The binder covers a mixed surface on a cyclic nucleotide-binding domain-containing protein from Bacillota: the exposed edge of a strand, the face of a helix, and the loops between them. It meets this surface with its second strand, its first helix and the loop that follows that helix.

Target sequence: MSIKELSELIKLNPLFRNITPEEIEQLFSSDNYRIDKYTKDSIIYFQNEKCSSLDMLLSGTVVVQSINKDGNVLTISEFAKGDIIGLNLLFSQKCNYPMTIISKSDSIILHMKKEIIIELSMRKKDFLLMVLQYLSDRSVLLTDKIKLISGKSIRQLILDFLTYEYHIQGNSKIKLIKTKKELAEKFGIQRTSLSRELQKMREEGMIDYDRDWMETNVPNKRAWESSEKVECASKYTS

Starting binder: MKIKVVTGKFKDDKTGRTLEVEAKLPEDADEEEIYIMLNKGLIAVYMLGLPQDNSDFYLESYTVEIKEQ

Co-folded model of the target and the binder:
């Protein structure tokens, strides 16, 4: 592949859009990048393999898959050309791939060593700022998504609390001695996370509450059967 | 042995991008466990650095199919 061809392909990703062919010629050499072709269903990286490069999908499609210690399998698809893999991992002390990366179709992948990213960051302030903004924005996104998981765990904590207090107080309408802040501390969560989940559960009709009381309104019931589709209620923005 | 095969559709309204997460779970997995597992898949994708454009995906819907394994 010529430097001109590489220059056009690398711009598929916004991170490299302002990198000139001259800069590519100066920075890319046979010892710091490689272009590999993968036939359909080839393993590109194994789960837990050490990440040592920034990779860009130049052609084809990939899927990612993991198996956790309980044997549960996750498969994620729809990654397309221009997507990059490894920027979050490359500079970490713990830089192992969390998932196996597999070609879904015949694919072409650019592998860039860390040194290219370092050199671009040293030469081009704009590139460094783009990397920093990407990582910072990703940290915010991850924090928001962790709240979604904590919100579901928070929901179970709230339901378990109501079940326990029902046993103690003998009434489905639970008198609250603790503030919402104190209750959040008991659960090991932030008050804002507790408040958000309480509001969501009330909007769904599962509970009612005020400053001094809380009550479950709906018996726990699963809404699904075989091949049943479940519409999810909300989009999270923060 | 029966399992749940759950397919979640994630969407970012700003970019129009979609992401599909398939999870294989025990037959007795409940709605909360499904929601958590699908969002763990999304979190793992973000940890991998995908997609680079920082699309803000949300779980739009999911389907459940029970299969013999």
């Amino acid at each position: 592949m010529s430097i001109k061809e590489l220059s056009e392909l690398i711009k598929l990703n916004p991170l490299f859009r302002n990198i000139t062919p001259e800069e590519i010629e100066q920075l890319f050499s046979s010892d710091n990048y490689r272009i590999d072709k993968y036939t359909k269903d080839s393993i590109i990286y194994f789960q837990n393999e050490k990440c040592s490069s920034l990779d860009m999908l130049l052609s084809g499609t990939v899927v990612v898959q993991s198996i956790n210690k309980d044997g549960n399998v996750l498969t994620i698809s729809e990654f397309a050309k221009g997507d990059i893999i490894g920027l979050n991992l490359l500079f970490s002390q713990k830089c192992n791939y969390p998932m196996t990366i597999i070609s879904k179709s015949d694919s072409i992948i650019l592998h860039m060593k860390k040194e290219i990213i370092i050199e671009l960051s040293m030469r081009k302030k704009d590139f460094l700022l783009m990397v920093l903004q990407y990582l910072s924005d990703r940290s915010v996104l991850l924090t928001d998504k962790i709240k979604l998981i904590s919100g579901k765990s928070i929901r179970q904590l709230i339901l378990d609390f109501l079940t326990y207090e029902y046993h103690i107080q003998g009434n489905s309408k639970i008198k609250l001695i603790k503030t919402k802040k104190e209750l959040a501390e008991k659960f090991g969560i932030q008050r804002t996370s507790l408040s958000r989940e309480l509001q969501k559960m009330r909007e769904e009709g599962m509970i009612d509450y005020d400053r001094d009381w809380m009550e479950t309104n709906v018996p726990n019931k699963r809404a699904w059967e075989s091949s049943e589709k479940v519409e999810c209620a909300s989009k999270y923005t923060s | 042995m029966k399992i749940k095969v759950v397919t979640g559709k994630f969407k970012d309204d700003k970019t129009g991008r979609t992401l599909e997460v398939e999870a294989k779970l025990p037959e007795d997995a409940d709605e909360e466990e499904i929601y958590i597992m699908l969002n763990k898949g999304l979190i793992a994708v973000y940890m991998l650095g995908l997609p680079q454009d920082n699309s803000d995906f949300y779980l739009e819907s999911y389907t459940v199919e029970i299969k013999e394994q």

All structures and binding effects here come from computation, and none has been measured. Each trial makes its substitutions in the parent, the best design up to that point, and is compared with it.

## Trial 1: position 50

What does L50M do? It is expected to bind about as well as the parent, which stays. Like leucine, methionine in this binder loop rests against the target's Phe79, Asp83 and Ile85, with its backbone hydrogen-bonded to Arg138. The two greasy side chains appear to do the same job.

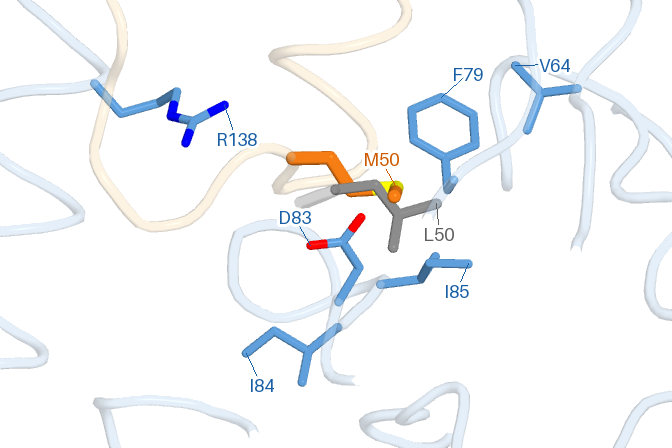
L50M near the target's Phe79, Asp83, Ile85 and Arg138, with the old side chain gray, the new one orange and target residues blue. Each close-up shows one of several predicted models, with close polar atoms joined by dashes; the discussion ignores those that don't recur across predictions.

## Trial 2: positions 21 and 65

How does V21N/E65L fare? The score finds little difference, so the parent stands. On the binder's second strand, Asn21 keeps valine's contact with the target's Ile76 and adds Leu74, while position 65 has no lasting contact either way. The binder shifts on the target, gaining some contacts and losing others.

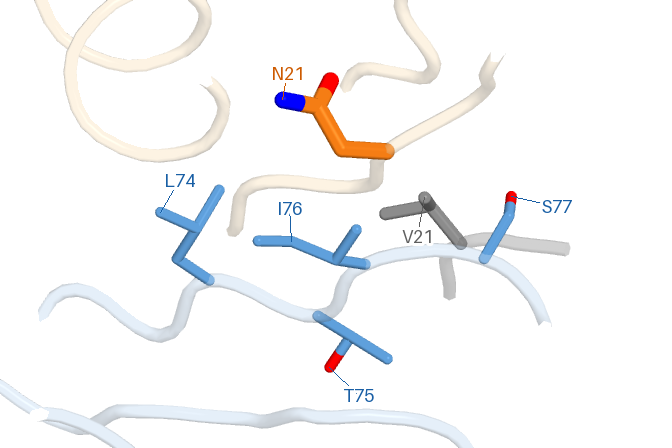
V21N beside the target's Leu74, Thr75, Ile76 and Ser77.

## Trial 3: positions 20 and 52

What follows from E20N/Q52F? This design is expected to be a stronger binder and becomes the parent. Binder position 20 keeps its backbone pairing with the target's Ser77. In the binder's loop, Gln52 touches the target's Asn13, Ile84 and Tyr134; phenylalanine also reaches Pro14, Leu15, Leu87 and Met130. A ring filling this largely hydrophobic pocket is the likely explanation, though the substitutions are not tested separately.

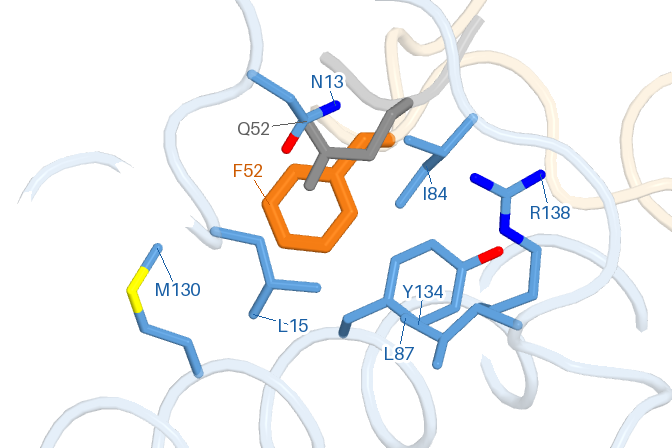
Q52F among the target's Asn13, Leu15, Ile84, Leu87, Met130 and Tyr134.

## Trial 4: positions 22 and 54

Does E22R/N54L change the prediction? It is inferior by the score and is dropped. The binder's Arg22 preserves the backbone pairing with the target's Thr75. Leu54 in the loop lies against the target's Tyr134, Asp137 and Arg138, but cannot make asparagine's side-chain hydrogen bond to Arg138. The salt bridge from binder Arg17 to target Asp83 also goes, and either loss could matter.

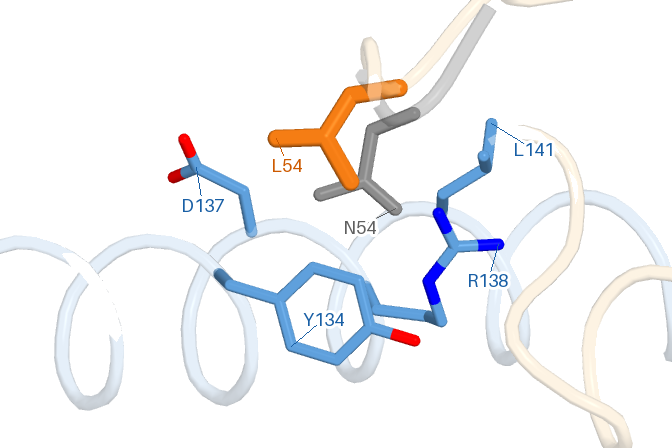
N54L beside the target's Tyr134, Asp137, Arg138 and Leu141.

## Trial 5: positions 23 and 49

What comes of A23L/G49Y? It is expected to be a much weaker binder, and the parent stays. Leu23 on the binder's strand makes fuller contact with the target's Leu74. Just past the binder's helix, Gly49 makes backbone hydrogen bonds to the target's Asn88 and Tyr134; tyrosine loses them and lies against Phe79 and Asp83. The turn may lack room for a ring, although Leu23 could share the blame.

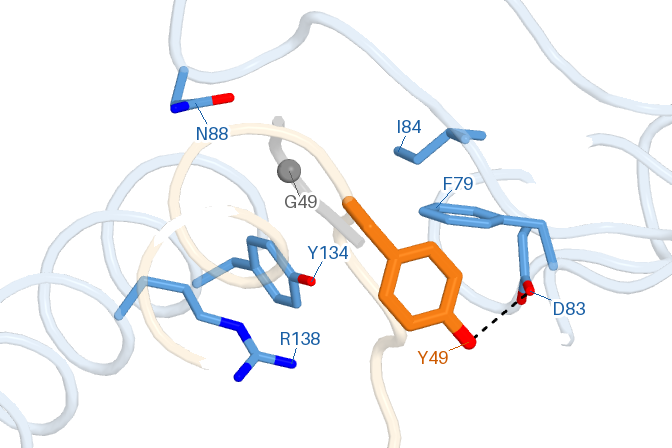
G49Y with the target's Phe79, Asp83, Asn88 and Tyr134.

## Trial 6: positions 18 and 49

How does T18E/G49Q compare? By the score it is inferior, so it is set aside. Binder position 18 stays clear of the target. Gln49 hydrogen-bonds to the target's Asn88 and Tyr134, but the binder's Tyr46 and Leu50 lose their backbone bonds to the target's Arg138. The new side chain seems to gain its contacts at its neighbours' expense.

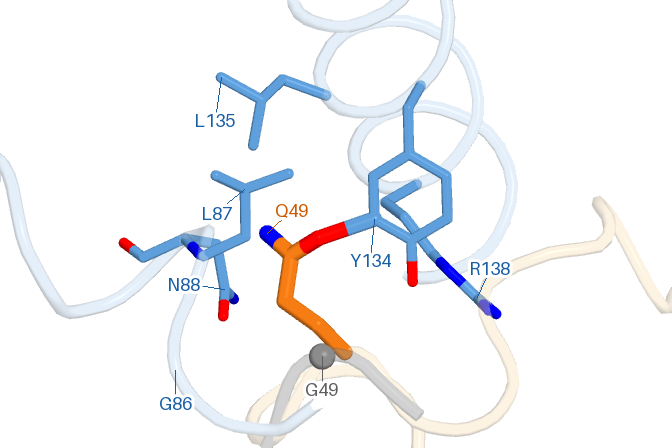
G49Q near the target's Leu87, Asn88, Tyr134 and Arg138.

## Trial 7: position 49

What does G49F do alone? A weaker binder is expected, and the parent is kept. The ring touches the target's Asn88, Tyr134 and Arg138, but glycine's backbone hydrogen bonds vanish, as does the one from binder Leu50 to Arg138. This lone substitution suggests that the turn needs glycine's small size or backbone freedom.

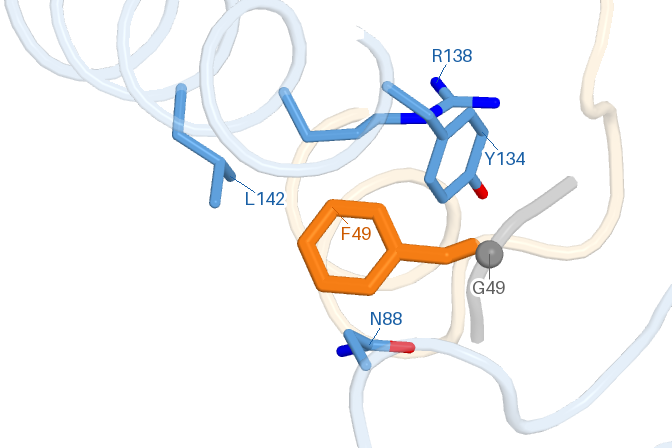
G49F near the target's Asn88, Tyr134, Arg138 and Leu142.

## Trial 8: positions 46 and 50

Where does Y46F/L50V land? It is inferior to the parent by the score and goes no further. On the binder's helix, Phe46 keeps the target's Leu142 and Lys145 but lets go of Arg138 and Leu141, bonding through its backbone to Asn88. Val50 keeps leucine's packing partners but loses the backbone bond to Arg138. Both changes loosen the hold on that arginine, a plausible cause.

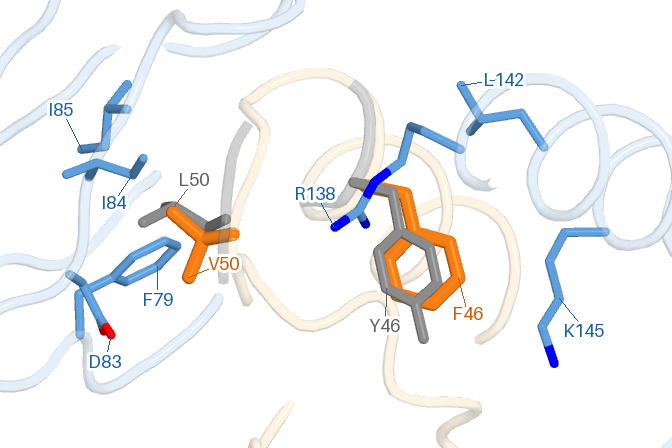
Y46F/L50V with the target's Phe79, Ile85, Arg138, Leu142 and Lys145.

## Trial 9: positions 20 and 52

What is the effect of N20F/F52M? The pair is expected to make a weaker binder and is discarded. The binder's Phe20 still pairs with the target's Ser77 through its backbone. Met52 retains only the target's Asn13 from the pocket that phenylalanine fills, so a flexible chain may be a poor replacement for the ring.

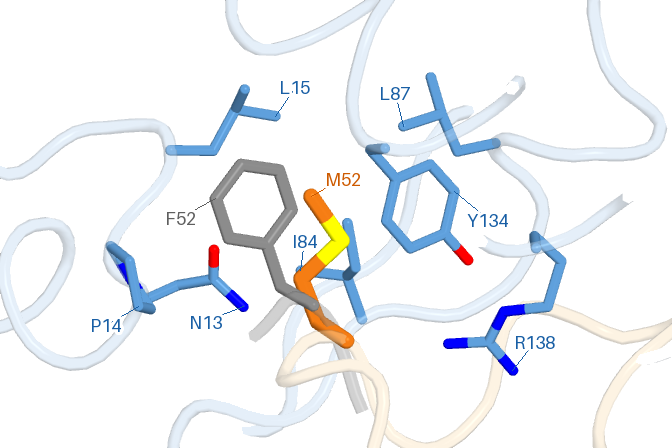
F52M near the target's Asn13, Pro14, Leu15, Ile84 and Tyr134.

## Trial 10: position 35

Does Y35E matter? It is about level by the score, leaving the parent in place. This position on the binder's helix trades contact with the target's Gly188 for Ile189, and binder Glu31 gains a salt bridge to target Arg196. These outlying contacts appear to count for little.

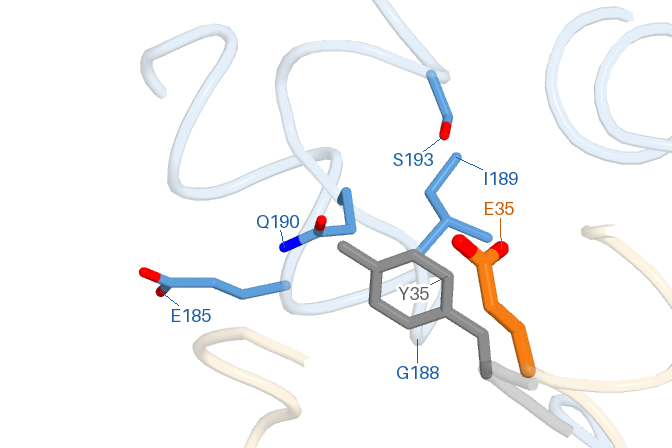
Y35E near the target's Gly188, Ile189 and Gln190.

## Trial 11: positions 44 and 56

How does A44I/D56E perform? The score rates it inferior, and it is not kept. Ile44 on the binder's helix adds the target's Pro98 to alanine's contact with Met99. Glu56 in the loop still touches the target's Leu141 but loses aspartate's salt bridge to Lys145. The longer acid may be misplaced, or isoleucine may crowd the helix.

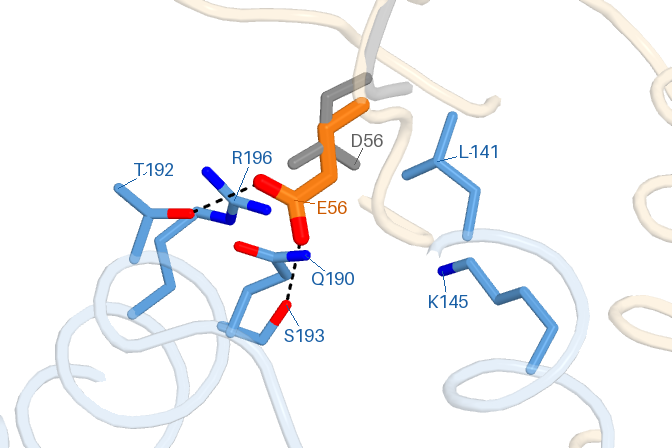
D56E near the target's Leu141 and Lys145.

## Trial 12: positions 47 and 52

What happens with M47K/F52Q? It is expected to be a weaker binder, so the parent remains. Lys47 on the binder's helix loses methionine's backbone bond to the target's Asn88 and puts a charge beside the greasy Leu142. Gln52 keeps only the target's Ile84, leaving most of the pocket untouched. Either could explain the decline.

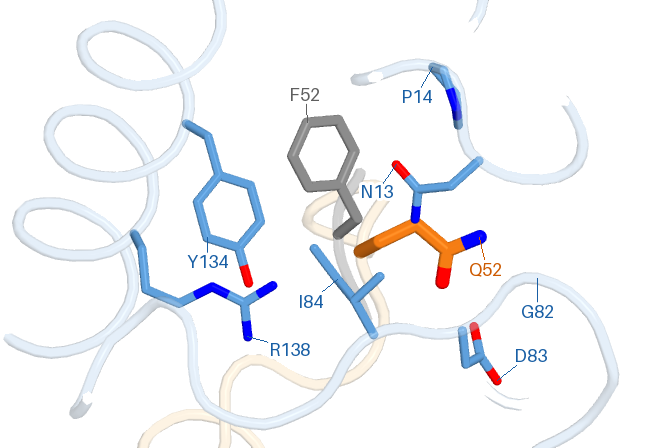
F52Q near the target's Asn13, Pro14, Ile84 and Tyr134.

## Trial 13: positions 49 and 52

What about G49R/F52W? This variant is inferior by the score and is left behind. The binder's Trp52 keeps most of the pocket contacts and adds hydrogen bonds to the target's Asn13 and Asp83. Arg49 reaches the target's Leu135 and Arg138 but loses glycine's backbone bond to Asn88, and binder Tyr46 loses its own to Arg138. Every replacement of Gly49 so far has fared worse, so tryptophan need not be at fault.

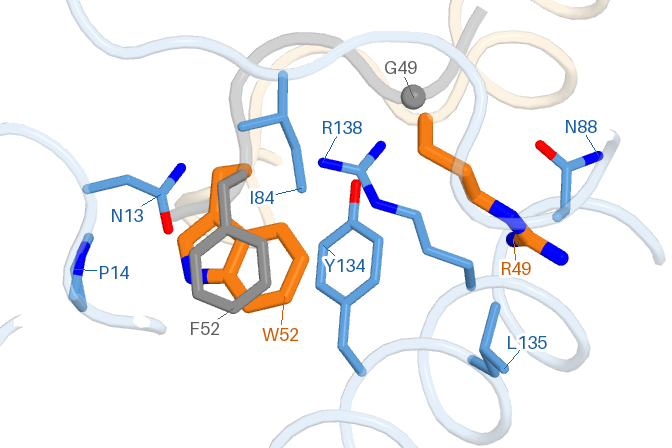
G49R/F52W with the target's Asn13, Ile84, Asn88, Tyr134 and Arg138.

## Trial 14: position 31

What does the charge reversal E31R bring? Predicted binding is essentially unchanged, and so is the parent. Glu31 on the binder's helix has no lasting target contact, and arginine only grazes the target's Glu225 and Val230, probably too lightly to matter.

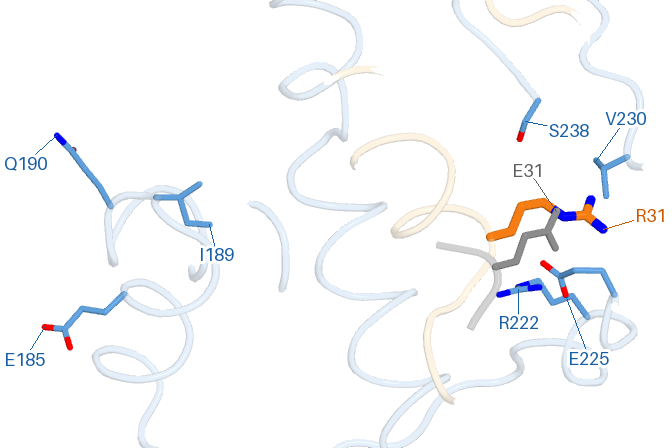
E31R with the target's Glu225 and Val230.

## Trial 15: position 26

How does P26G turn out? It is superior by the score and becomes the parent. Proline and glycine alike only brush the target's Asn72, so local contacts do not explain the gain. A freer loop may let the binder settle differently: its Met37 now reaches the target's Val73 and its Ala44 reaches Pro98, although its Phe52 loses Met130.

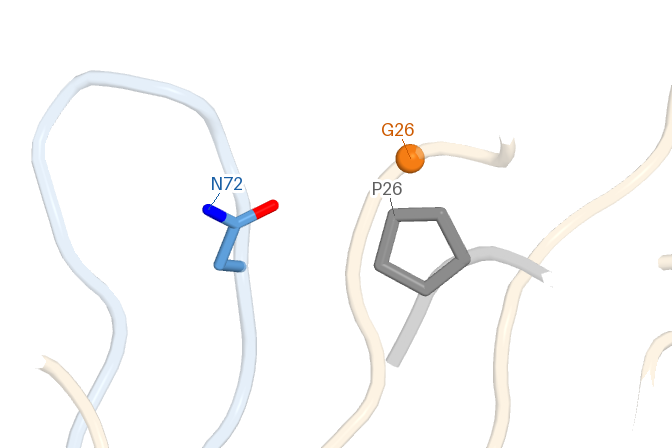
P26G beside the target's Asn72.

## Trial 16: positions 48 and 50

What does L48M/L50M yield? A weaker binder is expected, and the parent holds. At the end of the binder's helix, Met48 gives up the target's Tyr97 and gains Ile101, while Met50 loses Asp83 and the whole binder shifts. L50M alone was neutral in an earlier parent, which casts suspicion on position 48, where branched leucine may fit better.

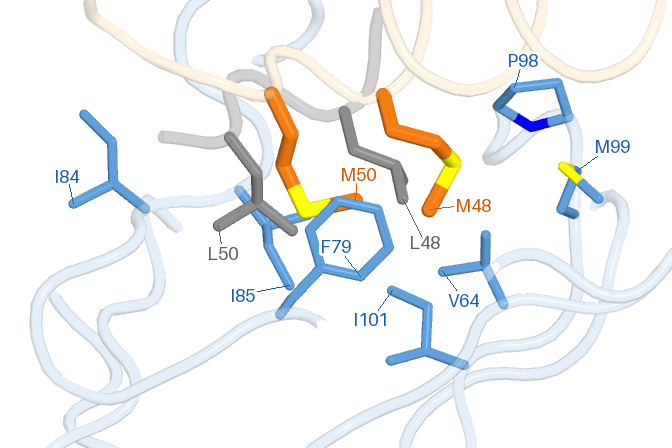
L48M/L50M with the target's Val64, Phe79, Ile85, Pro98, Met99 and Ile101.

## Trial 17: positions 25 and 37

What results from L25V/M37F? The design is expected to be a stronger binder and takes over as the parent. Val25 on the binder's strand touches the target's Asn72 as leucine does, and Phe37 on the helix meets the same Asn72, Val73 and Leu74 as methionine. A rigid ring may fit that strand more snugly, but the unchanged partners neither explain the gain nor show which substitution supplies it.

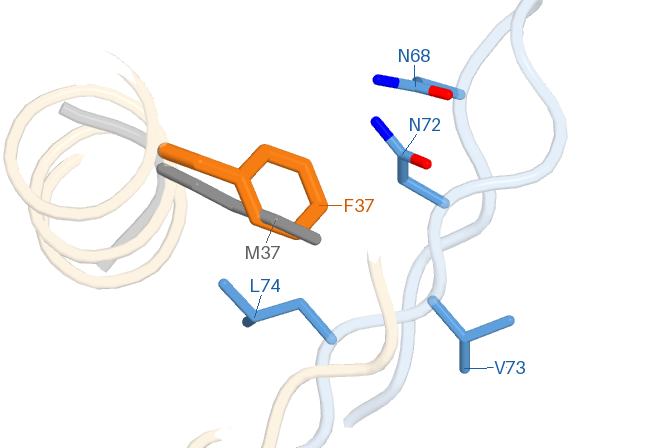
M37F beside the target's Asn68, Asn72, Val73 and Leu74.

## Trial 18: position 36

Does I36L make a difference? The score is about even, and the parent is retained. Either isomer on the binder's helix leans on the target's Ile149, suggesting that this contact tolerates both shapes.

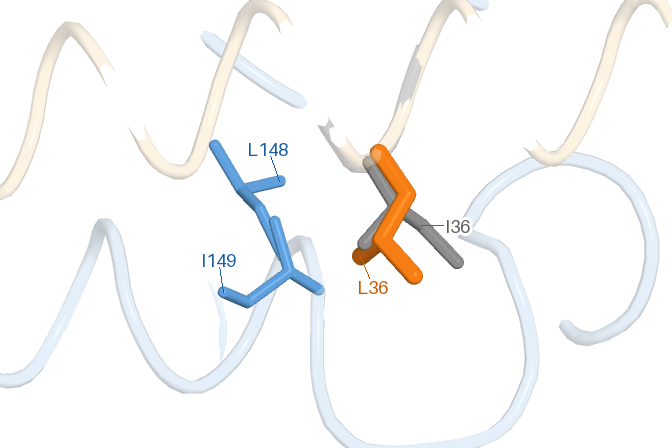
I36L beside the target's Leu148 and Ile149.

## What the target wants

The best design comes from trial 17 and carries E20N/L25V/P26G/M37F/Q52F. It is expected to be a much stronger binder than the starting design, and its interface is predicted with confidence.

Final binder: MKIKVVTGKFKDDKTGRTLNVEAKVGEDADEEEIYIFLNKGLIAVYMLGLPFDNSDFYLESYTVEIKEQ

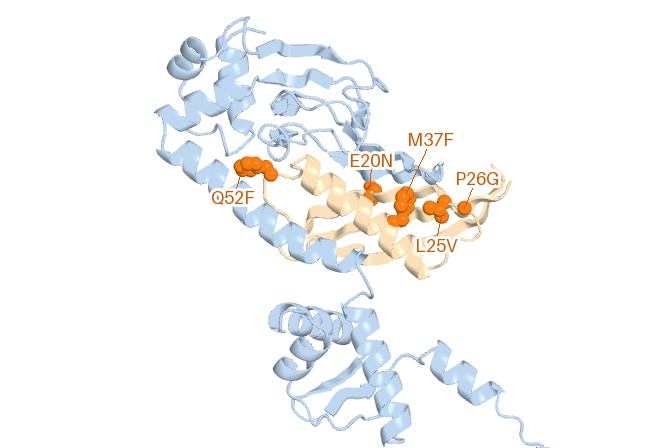
The final complex, with the target pale blue, the binder pale orange and side chains that differ from the start as orange spheres.

The predictions favor a binder strand whose positions 20, 22 and 24 pair through the backbone with the target's Ser77, Thr75 and Val73, with binder Arg17 bridging to target Asp83. Along the helix they favor hydrophobic side chains: the binder's Phe37 against the target's Leu74, its Ile43 against Ile146 and Ile149, its Met47 against Leu142, and its Leu48 against Val64 and Tyr97 to Met99. Between strand and helix, glycine is preferred to proline at binder position 26.

In the loop after the helix, the predictions favor glycine at 49, leucine or methionine at 50, and phenylalanine at 52 for the pocket lined by the target's Pro14, Leu15, Ile84 and Tyr134. The binder's Tyr46, Leu50, Pro51 and Asn54 hydrogen-bond to the target's Arg138, and its Asp56 pairs with the target's Lys145. Several of these preferences rest on paired substitutions and are correspondingly less certain.

Binder positions 31, 35 and 36 tolerate the changes tried. The predictions argue against a bulky side chain at 49, methionine or glutamine at 52, and changes that trade the hydrogen bonds to the target's Arg138 for extra side-chain contact.